Researcher: The target is acyl carrier protein from an Alphaproteobacteria bacterium.

Target sequence: MSKRRSRHSPGPEAIAKAVSEMLCRVCEQPAVALPGDLPLAEVPNIDSLRLLQAIALLEEQFSIEIEVVALERLQRVRDIVAIISDALPEE

Starting minibinder: LSSESLRILKRTVRWLKRAKEAGISPHSSFLSALKKLIKKNFKKLKKEGDEELEEIEEEIKELMKEYGFDDDFDFDFDED

Predicted structure:
């Protein structure tokens, strides 16, 4: 057996947790789980600058590069999770 | 090791660079928000005297000019 890891990269749940934590952090809110179907515009204390800041930091955290067109289409928390999941290498 | 503001700045500047190289015209509302975020972090780093910013400062200024920045994005101003 020559496998490197026993498990995959972070799963959907771990990505969702990281996204919620970052959104709450940039919005200066207590870290809580945000529902995937929550519209980004309804995140407490959110604005367009804080959203983009959160995405930039998530890009860094996961060592990924997100395409600009994908950023323009974000509407809900789960959309960020999906973009990160799609950008991560499959192992 | 880089400050959070510098990391945000580098990422957001890269988004604009990649869009430019790909011939993509970002939506104006997205572009406006991105310009504001870049200006905010650039000004913070300038106020703090961040040495790594000086290494990329000219590149950022040139990119902003290519996107049609007005005087509010002149990163050499002393807060007009």
């Amino acid at each position: 057996m020559s496998k490197r890891r026993s498990r995959h990269s972070p799963g959907p749940e771990a990505i969702a947790k990281a996204v919620s934590e970052m959104l709450c952090r940039v919005c200066e809110q207590p870290a809580v789980a945000l529902p995937g179907d929550l519209p980004l515009a309804e995140v407490p204390n959110i604005d367009s600058l804080r959203l983009l800041q959160a995405i930039a930091l998530l890009e860094e955290q996961f060592s990924i590069e997100i395409e600009v067109v994908a950023l323009e289409r974000l509407q809900r928390v789960r959309d960020i999770v999906a973009i990160i999941s799609d950008a991560l290498p499959e192992e | 090791l880089s400050s959070e503001s510098l990391r945000i700045l580098k990422r957001t500047v890269r988004w604009l660079k990649r869009a430019k190289e790909a011939g993509i015209s970002p939506h104006s509302s997205f572009l406006s928000a991105l310009k504001k975020l870049i200006k905010k972090n650039f000004k913070k780093l300038k106020k703090e005297g961040d040495e790594e910013l000086e290494e990329i400062e000219e590149e950022i200024k040139e990119l902003m000019k290519e996107y049609g920045f007005d005087d509010d994005f002149d990163f050499d101003f002393d807060e007009d």

Modeller: Every structure and outcome here is a computational estimate, not a measurement.

Researcher: Rate the binder edits Arg11Tyr + Arg14Lys + Phe30Tyr: helpful, harmful or neutral?

Modeller: Very harmful to predicted binding. Originally, both arginines form salt bridges with target Glu59, and Phe30 rests against target Leu52, Val68, Leu71 and Glu72. The variant has no reliable pose, and no single edit can be blamed.

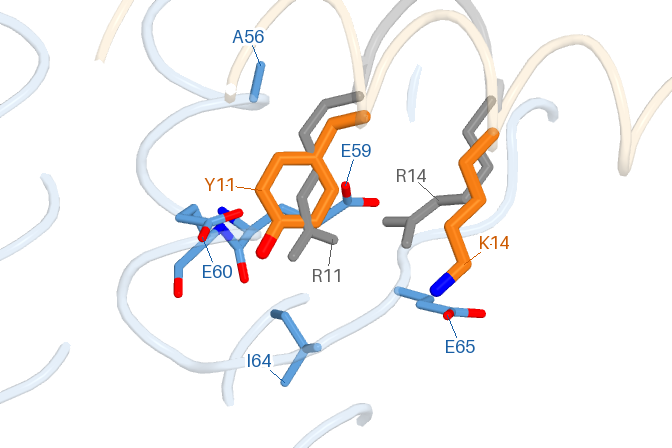
Arg11Tyr + Arg14Lys overlaid on the earlier pose, with old side chains gray, new ones orange and target residues, including Glu59 and Glu65, blue. These views use one predicted model apiece and draw its polar contacts as dashes; the text counts only contacts that most of the models share.

Researcher: What would you anticipate from Arg11Leu alone?

Modeller: A steep predicted decline. Leucine cannot reproduce Arg11's salt bridge to target Glu59 or its hydrogen bond to the backbone of target Ile64. That may matter in this design, but the new contacts are uncertain.

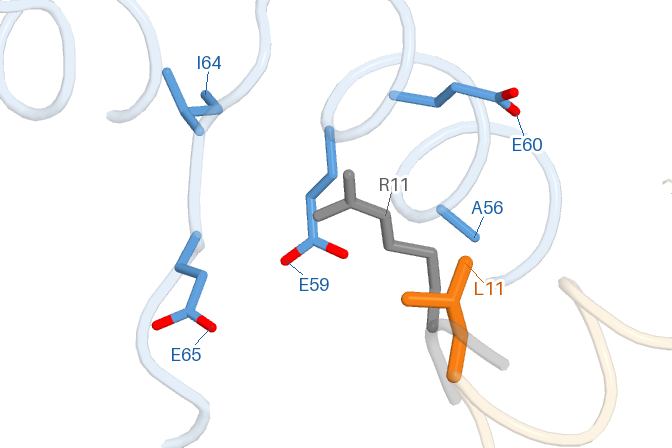
Arg11Leu beside target Ala56, Glu59 and Ile64.

Researcher: How does Glu4His + Arg11Asn + Leu34Gln stack up against the baseline?

Modeller: Far behind in predicted binding. The edits remove charged partners of target Arg25 and Glu59 and make a neighbor of target Leu52 polar. No dependable pose shows which matters.

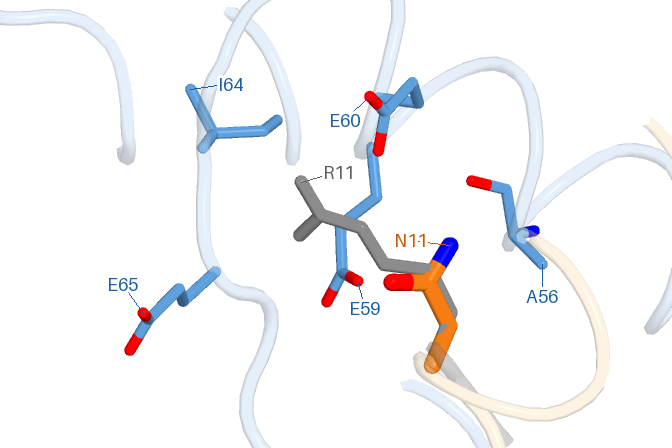
Arg11Asn overlaid on the earlier pose, near target Glu59 and Glu60.

Researcher: Would Ile8Leu + Arg11Tyr + Lys40Arg bind better or less well?

Modeller: Much weaker binding is expected. In the baseline, Ile8 lies against target Gln53 and Leu57, while Lys40 grazes that glutamine. Replacing Arg11 is again a suspect, but the variant cannot be placed confidently.

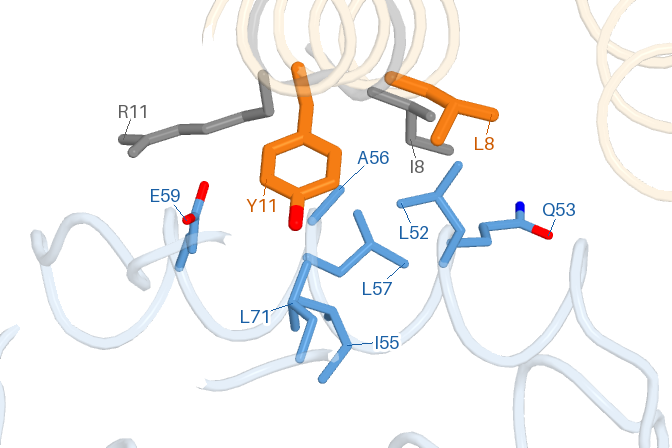
Arg11Tyr + Ile8Leu with target Gln53, Ala56, Leu57 and Glu59.

Researcher: How do you rate Arg11His?

Modeller: It hurts predicted binding. Histidine still contacts target Ala56, Glu59 and Glu60 and hydrogen-bonds to Glu59. That apparently does not make up for the lost salt bridge and backbone bond.

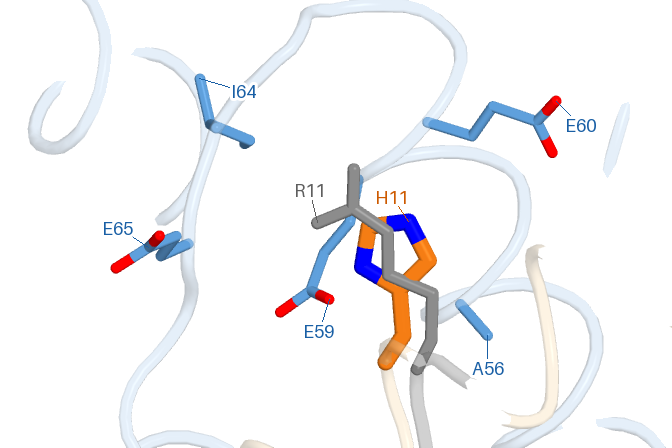
Arg11His beside target Ala56, Glu59 and Glu60.

Researcher: What outcome do you expect for Trp15Val + Pro26Lys + Leu37Gln?

Modeller: A large predicted decline. Baseline Trp15 covers target Leu52, Ile55 and Leu71, Pro26 meets target Val68, and Leu37 meets target Leu52. Smaller or more polar replacements plausibly weaken this packing, though no trustworthy pose emerges.

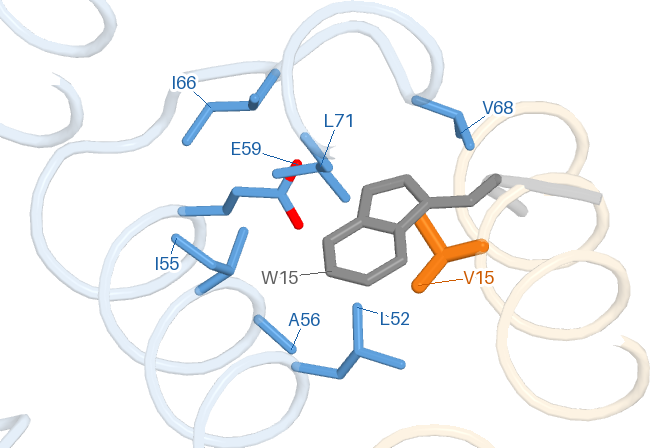
Trp15Val with target Leu52, Ile55 and Leu71.

Researcher: Where does Ala19Ser + His27Lys + Gly49Phe stand against the baseline?

Modeller: Far behind, by prediction. Beforehand, Ala19 brushes target Val68, His27 makes a backbone hydrogen bond with target Glu72, and Gly49 has no lasting contact. With the new pose uncertain, the contacts offer no explanation.

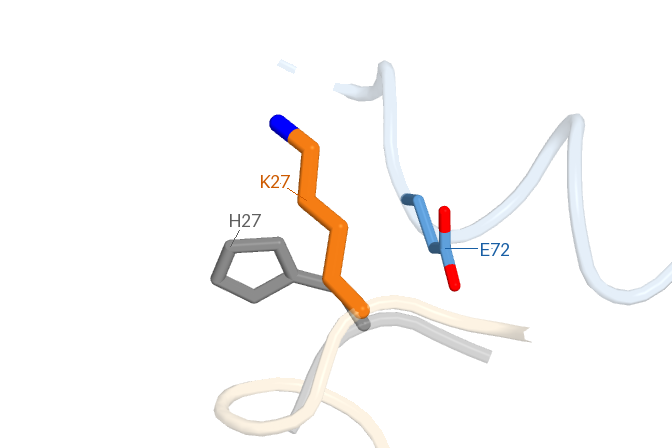
His27Lys beside target Glu72.

Researcher: Would Glu4Tyr + Thr12Ile + Arg14Met bind more or less strongly?

Modeller: Far weaker binding is expected. Thr12 has no steady partner, but Glu4 pairs with target Arg25, and Arg14 with target Glu59 and Glu65. Losing those first-helix charges may be costly, although the variant's placement is unresolved.

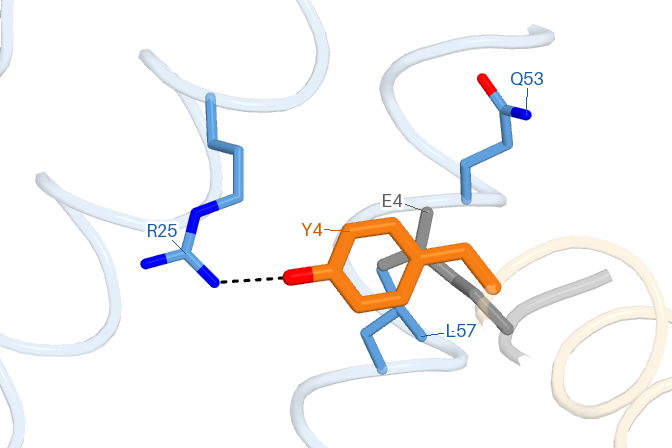
Glu4Tyr with target Arg25, Gln53 and Leu57.

Researcher: Does Phe30Leu help, hurt or change nothing?

Modeller: It helps predicted binding and becomes the baseline. On the binder's second helix, leucine keeps contact with target Leu52, Val68 and Glu72, though not Leu71. Binder His27 gains packing against target Glu72, while Arg14 loses its bridge to target Glu65. A smaller, flexible hydrophobic residue may fit this patch better than a ring.

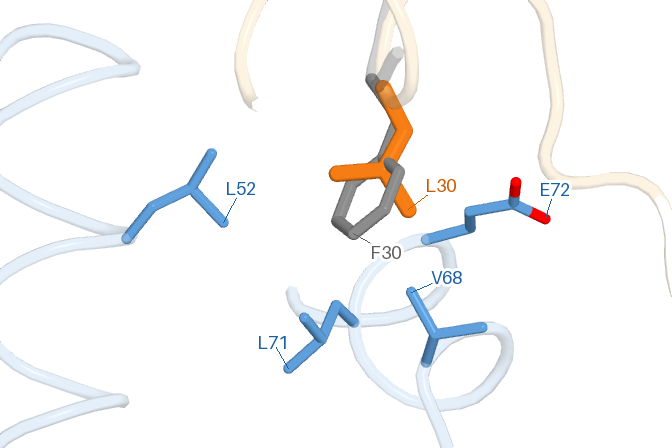
Phe30Leu with target Leu52, Val68, Leu71 and Glu72.

Researcher: What would you anticipate from adding Ala19Met?

Modeller: A sharp predicted decline. Methionine presses against target Val68, which alanine only skims, and binder Arg11 loses its contacts with target Glu60 and Ile64. The bulk may displace the first helix.

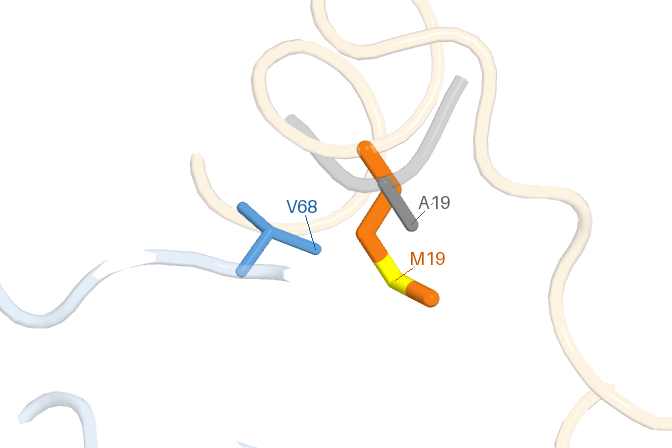
Ala19Met near target Val68, with the old binder overlaid on the new pose.

Researcher: How does Arg11Met + Arg18Asn + Leu37Met compare with the baseline?

Modeller: Its predicted binding falls far behind. Met37 keeps leucine's partners, but positions 11 and 18 lose their salt bridges to target Glu59 and Glu65, the likelier cause.

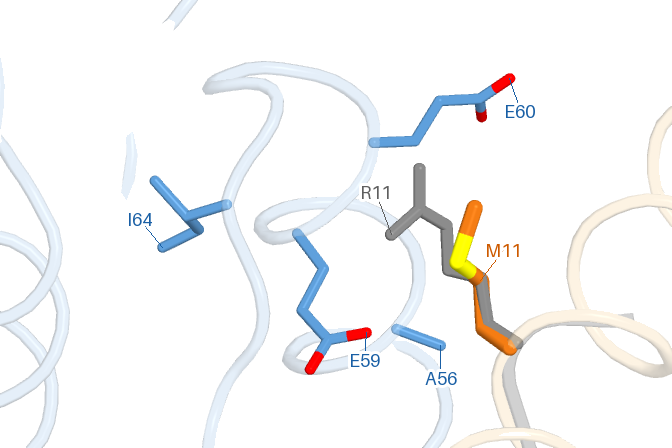
Arg11Met beside target Ala56, Glu59 and Glu60.

Researcher: Would Arg7Lys bind any differently?

Modeller: Comparable binding is expected, so the baseline keeps Arg7. Lysine still touches target Glu60 but loses the salt bridge. Binder Arg14 regains its bridge to target Glu65, perhaps compensating.

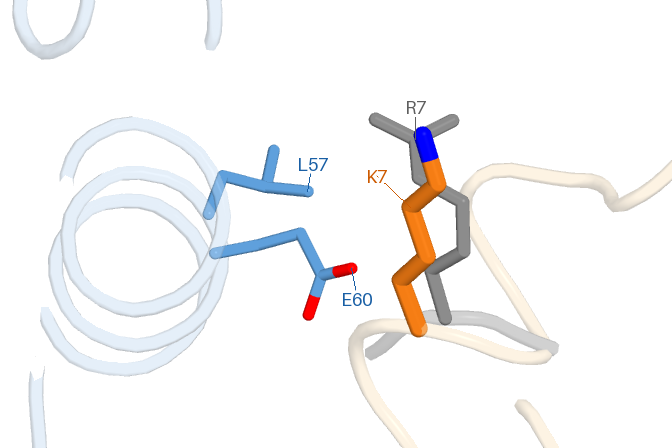
Arg7Lys with target Leu57 and Glu60.

Researcher: Rate Arg11Ile + Leu34Val + Lys36Glu.

Modeller: It helps predicted binding, and all three edits join the baseline. Of arginine's partners, Ile11 keeps only target Ala56. Val34 has just faint contact with target Leu52 and Val68, and Glu36 meets target Leu49 as lysine does. These contacts don't explain the gain, and no edit earns individual credit, but Arg11 is evidently replaceable in this setting.

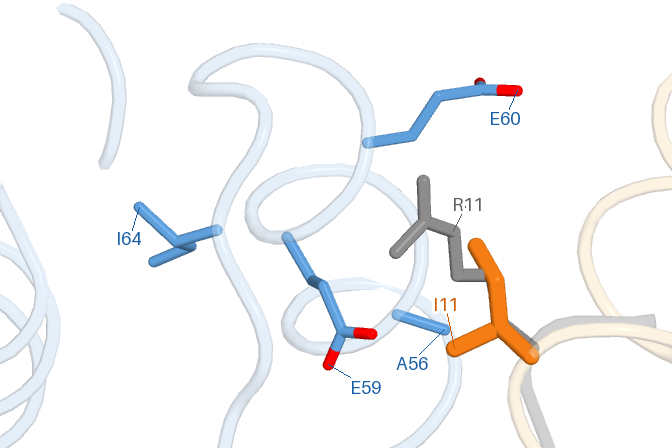
Arg11Ile with target Ala56, Glu59, Glu60 and Ile64.

Researcher: What do you expect from Ile11Arg + Trp15Met + Met64Glu?

Modeller: A large predicted drop. Arg11 recovers its polar contacts, and binder position 64 stays off the interface. Met15 keeps target Val68 and Leu71 but loses Leu52, Ile55, Ala56 and the hydrogen bond to Glu59, making it the main suspect.

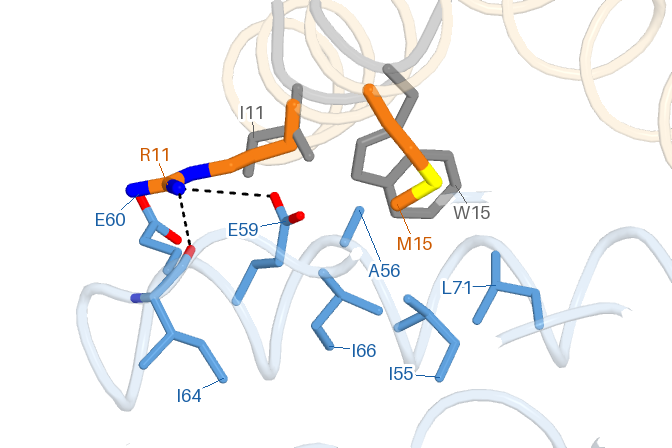
Trp15Met + Ile11Arg with target Ile55, Ala56, Glu59 and Leu71.

Researcher: How does Trp15Met alone stack up?

Modeller: Far behind in predicted binding, with no convincing pose. This round isolates the tryptophan, suggesting that a flexible hydrophobic chain cannot replace its broad ring and hydrogen-bond donor.

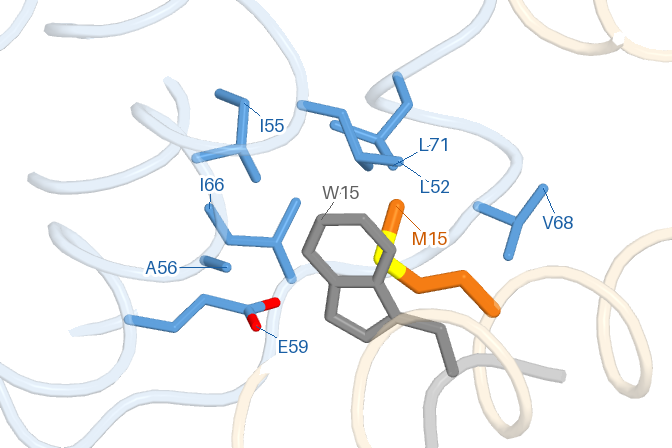
Trp15Met with target Leu52, Ile55, Glu59 and Leu71.

Researcher: On this baseline, would Ala19Met strengthen or weaken binding?

Modeller: Much weaker binding is expected. The pose is unreliable this time, but a second loss fits the idea of limited room beside target Val68.

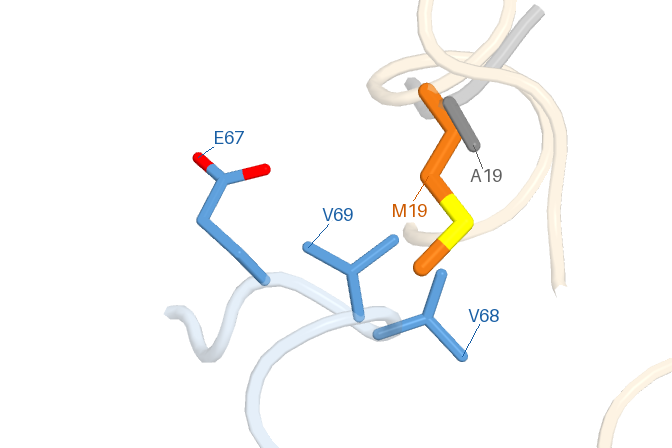
Ala19Met overlaid on the earlier pose, near target Glu67, Val68 and Val69.

Researcher: What is your rating for Pro26Arg?

Modeller: It hurts predicted binding. Proline rests on target Val69, whereas arginine finds no steady partner, and binder His27 loses its hold on target Glu72. Proline's rigidity may help position this loop.

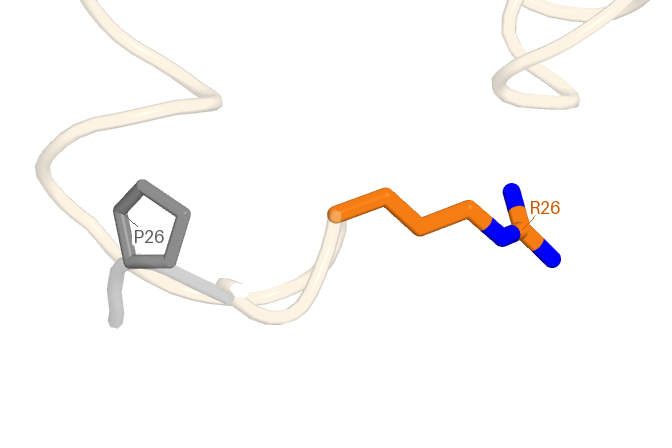
Pro26Arg, with the old binder overlaid on the new pose and no target residue close enough to draw.

Researcher: What would you anticipate from Ile11Arg + Lys20Val + Ile56Leu?

Modeller: A predicted decline. Arg11 bridges to target Glu59 and Glu60, yet binder His27 lets go of target Glu72, and Leu30 of target Val68. Binder positions 20 and 56 make no steady target contact before or after, so the cause is unclear.

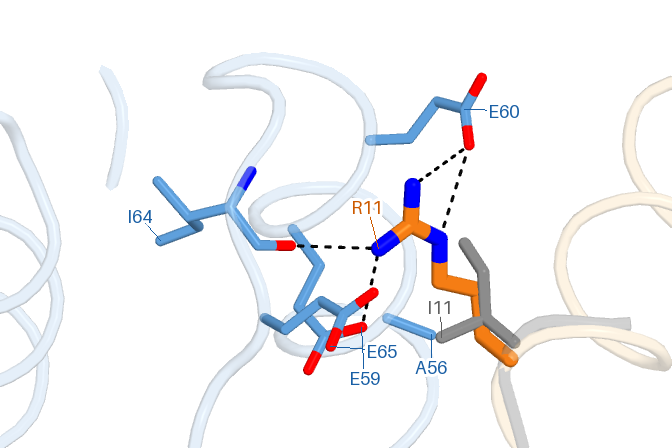
Ile11Arg beside target Ala56, Glu59 and Glu60.

Researcher: How does Arg7Met + Ile11Arg + Thr12Met compare?

Modeller: Far behind the baseline, by prediction. Met7 touches target Leu57 and Glu60 but loses the salt bridge, Met12 only grazes the target, and Leu30 leaves target Val68. Arg11's restored polar contacts apparently cannot rescue the combination.

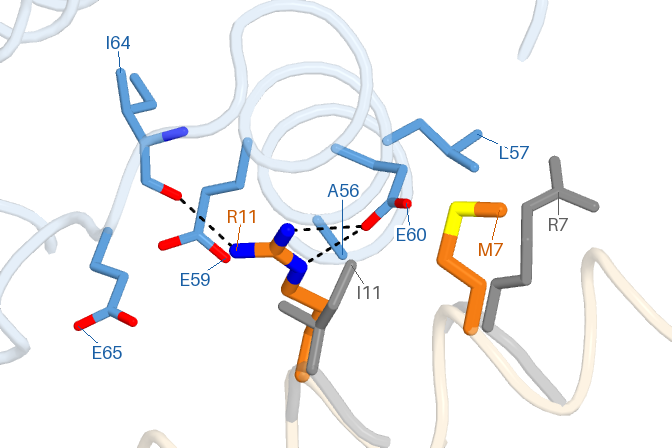
Ile11Arg + Arg7Met with target Leu57, Glu59 and Glu60.

Researcher: Which design is best overall?

Modeller: The one carrying Arg11Ile + Phe30Leu + Leu34Val + Lys36Glu. It is predicted to bind far better than the start, with a confidently modelled interface.

Final sequence: LSSESLRILKITVRWLKRAKEAGISPHSSLLSAVKELIKKNFKKLKKEGDEELEEIEEEIKELMKEYGFDDDFDFDFDED

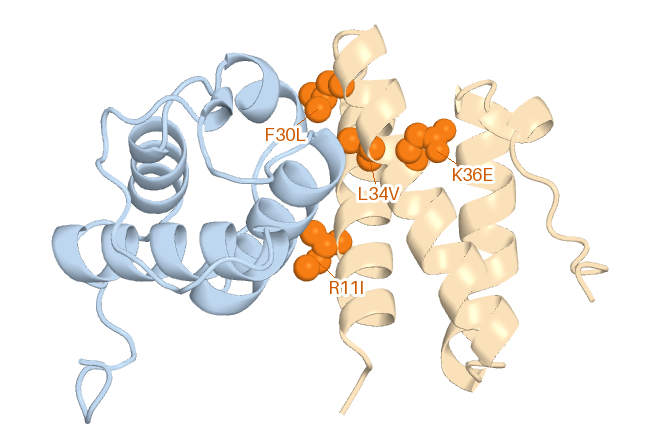
The final complex, with the target pale blue, the binder pale orange and changed side chains as orange spheres.

Researcher: What does this target want from a binder?

Modeller: The predictions favor a hydrophobic center with complementary charges around it. Binder Trp15 covers target Leu52, Ile55, Ala56, Val68 and Leu71 and hydrogen-bonds to Glu59. Beside it, leucine is favored over phenylalanine at binder position 30, while Ile8 and Leu37 extend the packing. In the binder's loop, Ile24 and Pro26 meet target Val69, and His27 holds target Glu72.

Around that center, binder Glu4 pairs with target Arg25, and binder Arg7, Arg14 and Arg18 pair with target Glu60, Glu59, Glu65 and Glu67. Ile11, Val34 and Glu36 are supported only as a set.

The predictions argue against methionine at binder positions 15 and 19, arginine at 26 and, in the starting design, leucine or histidine at 11. Extra salt bridges alone do not guarantee better predicted binding.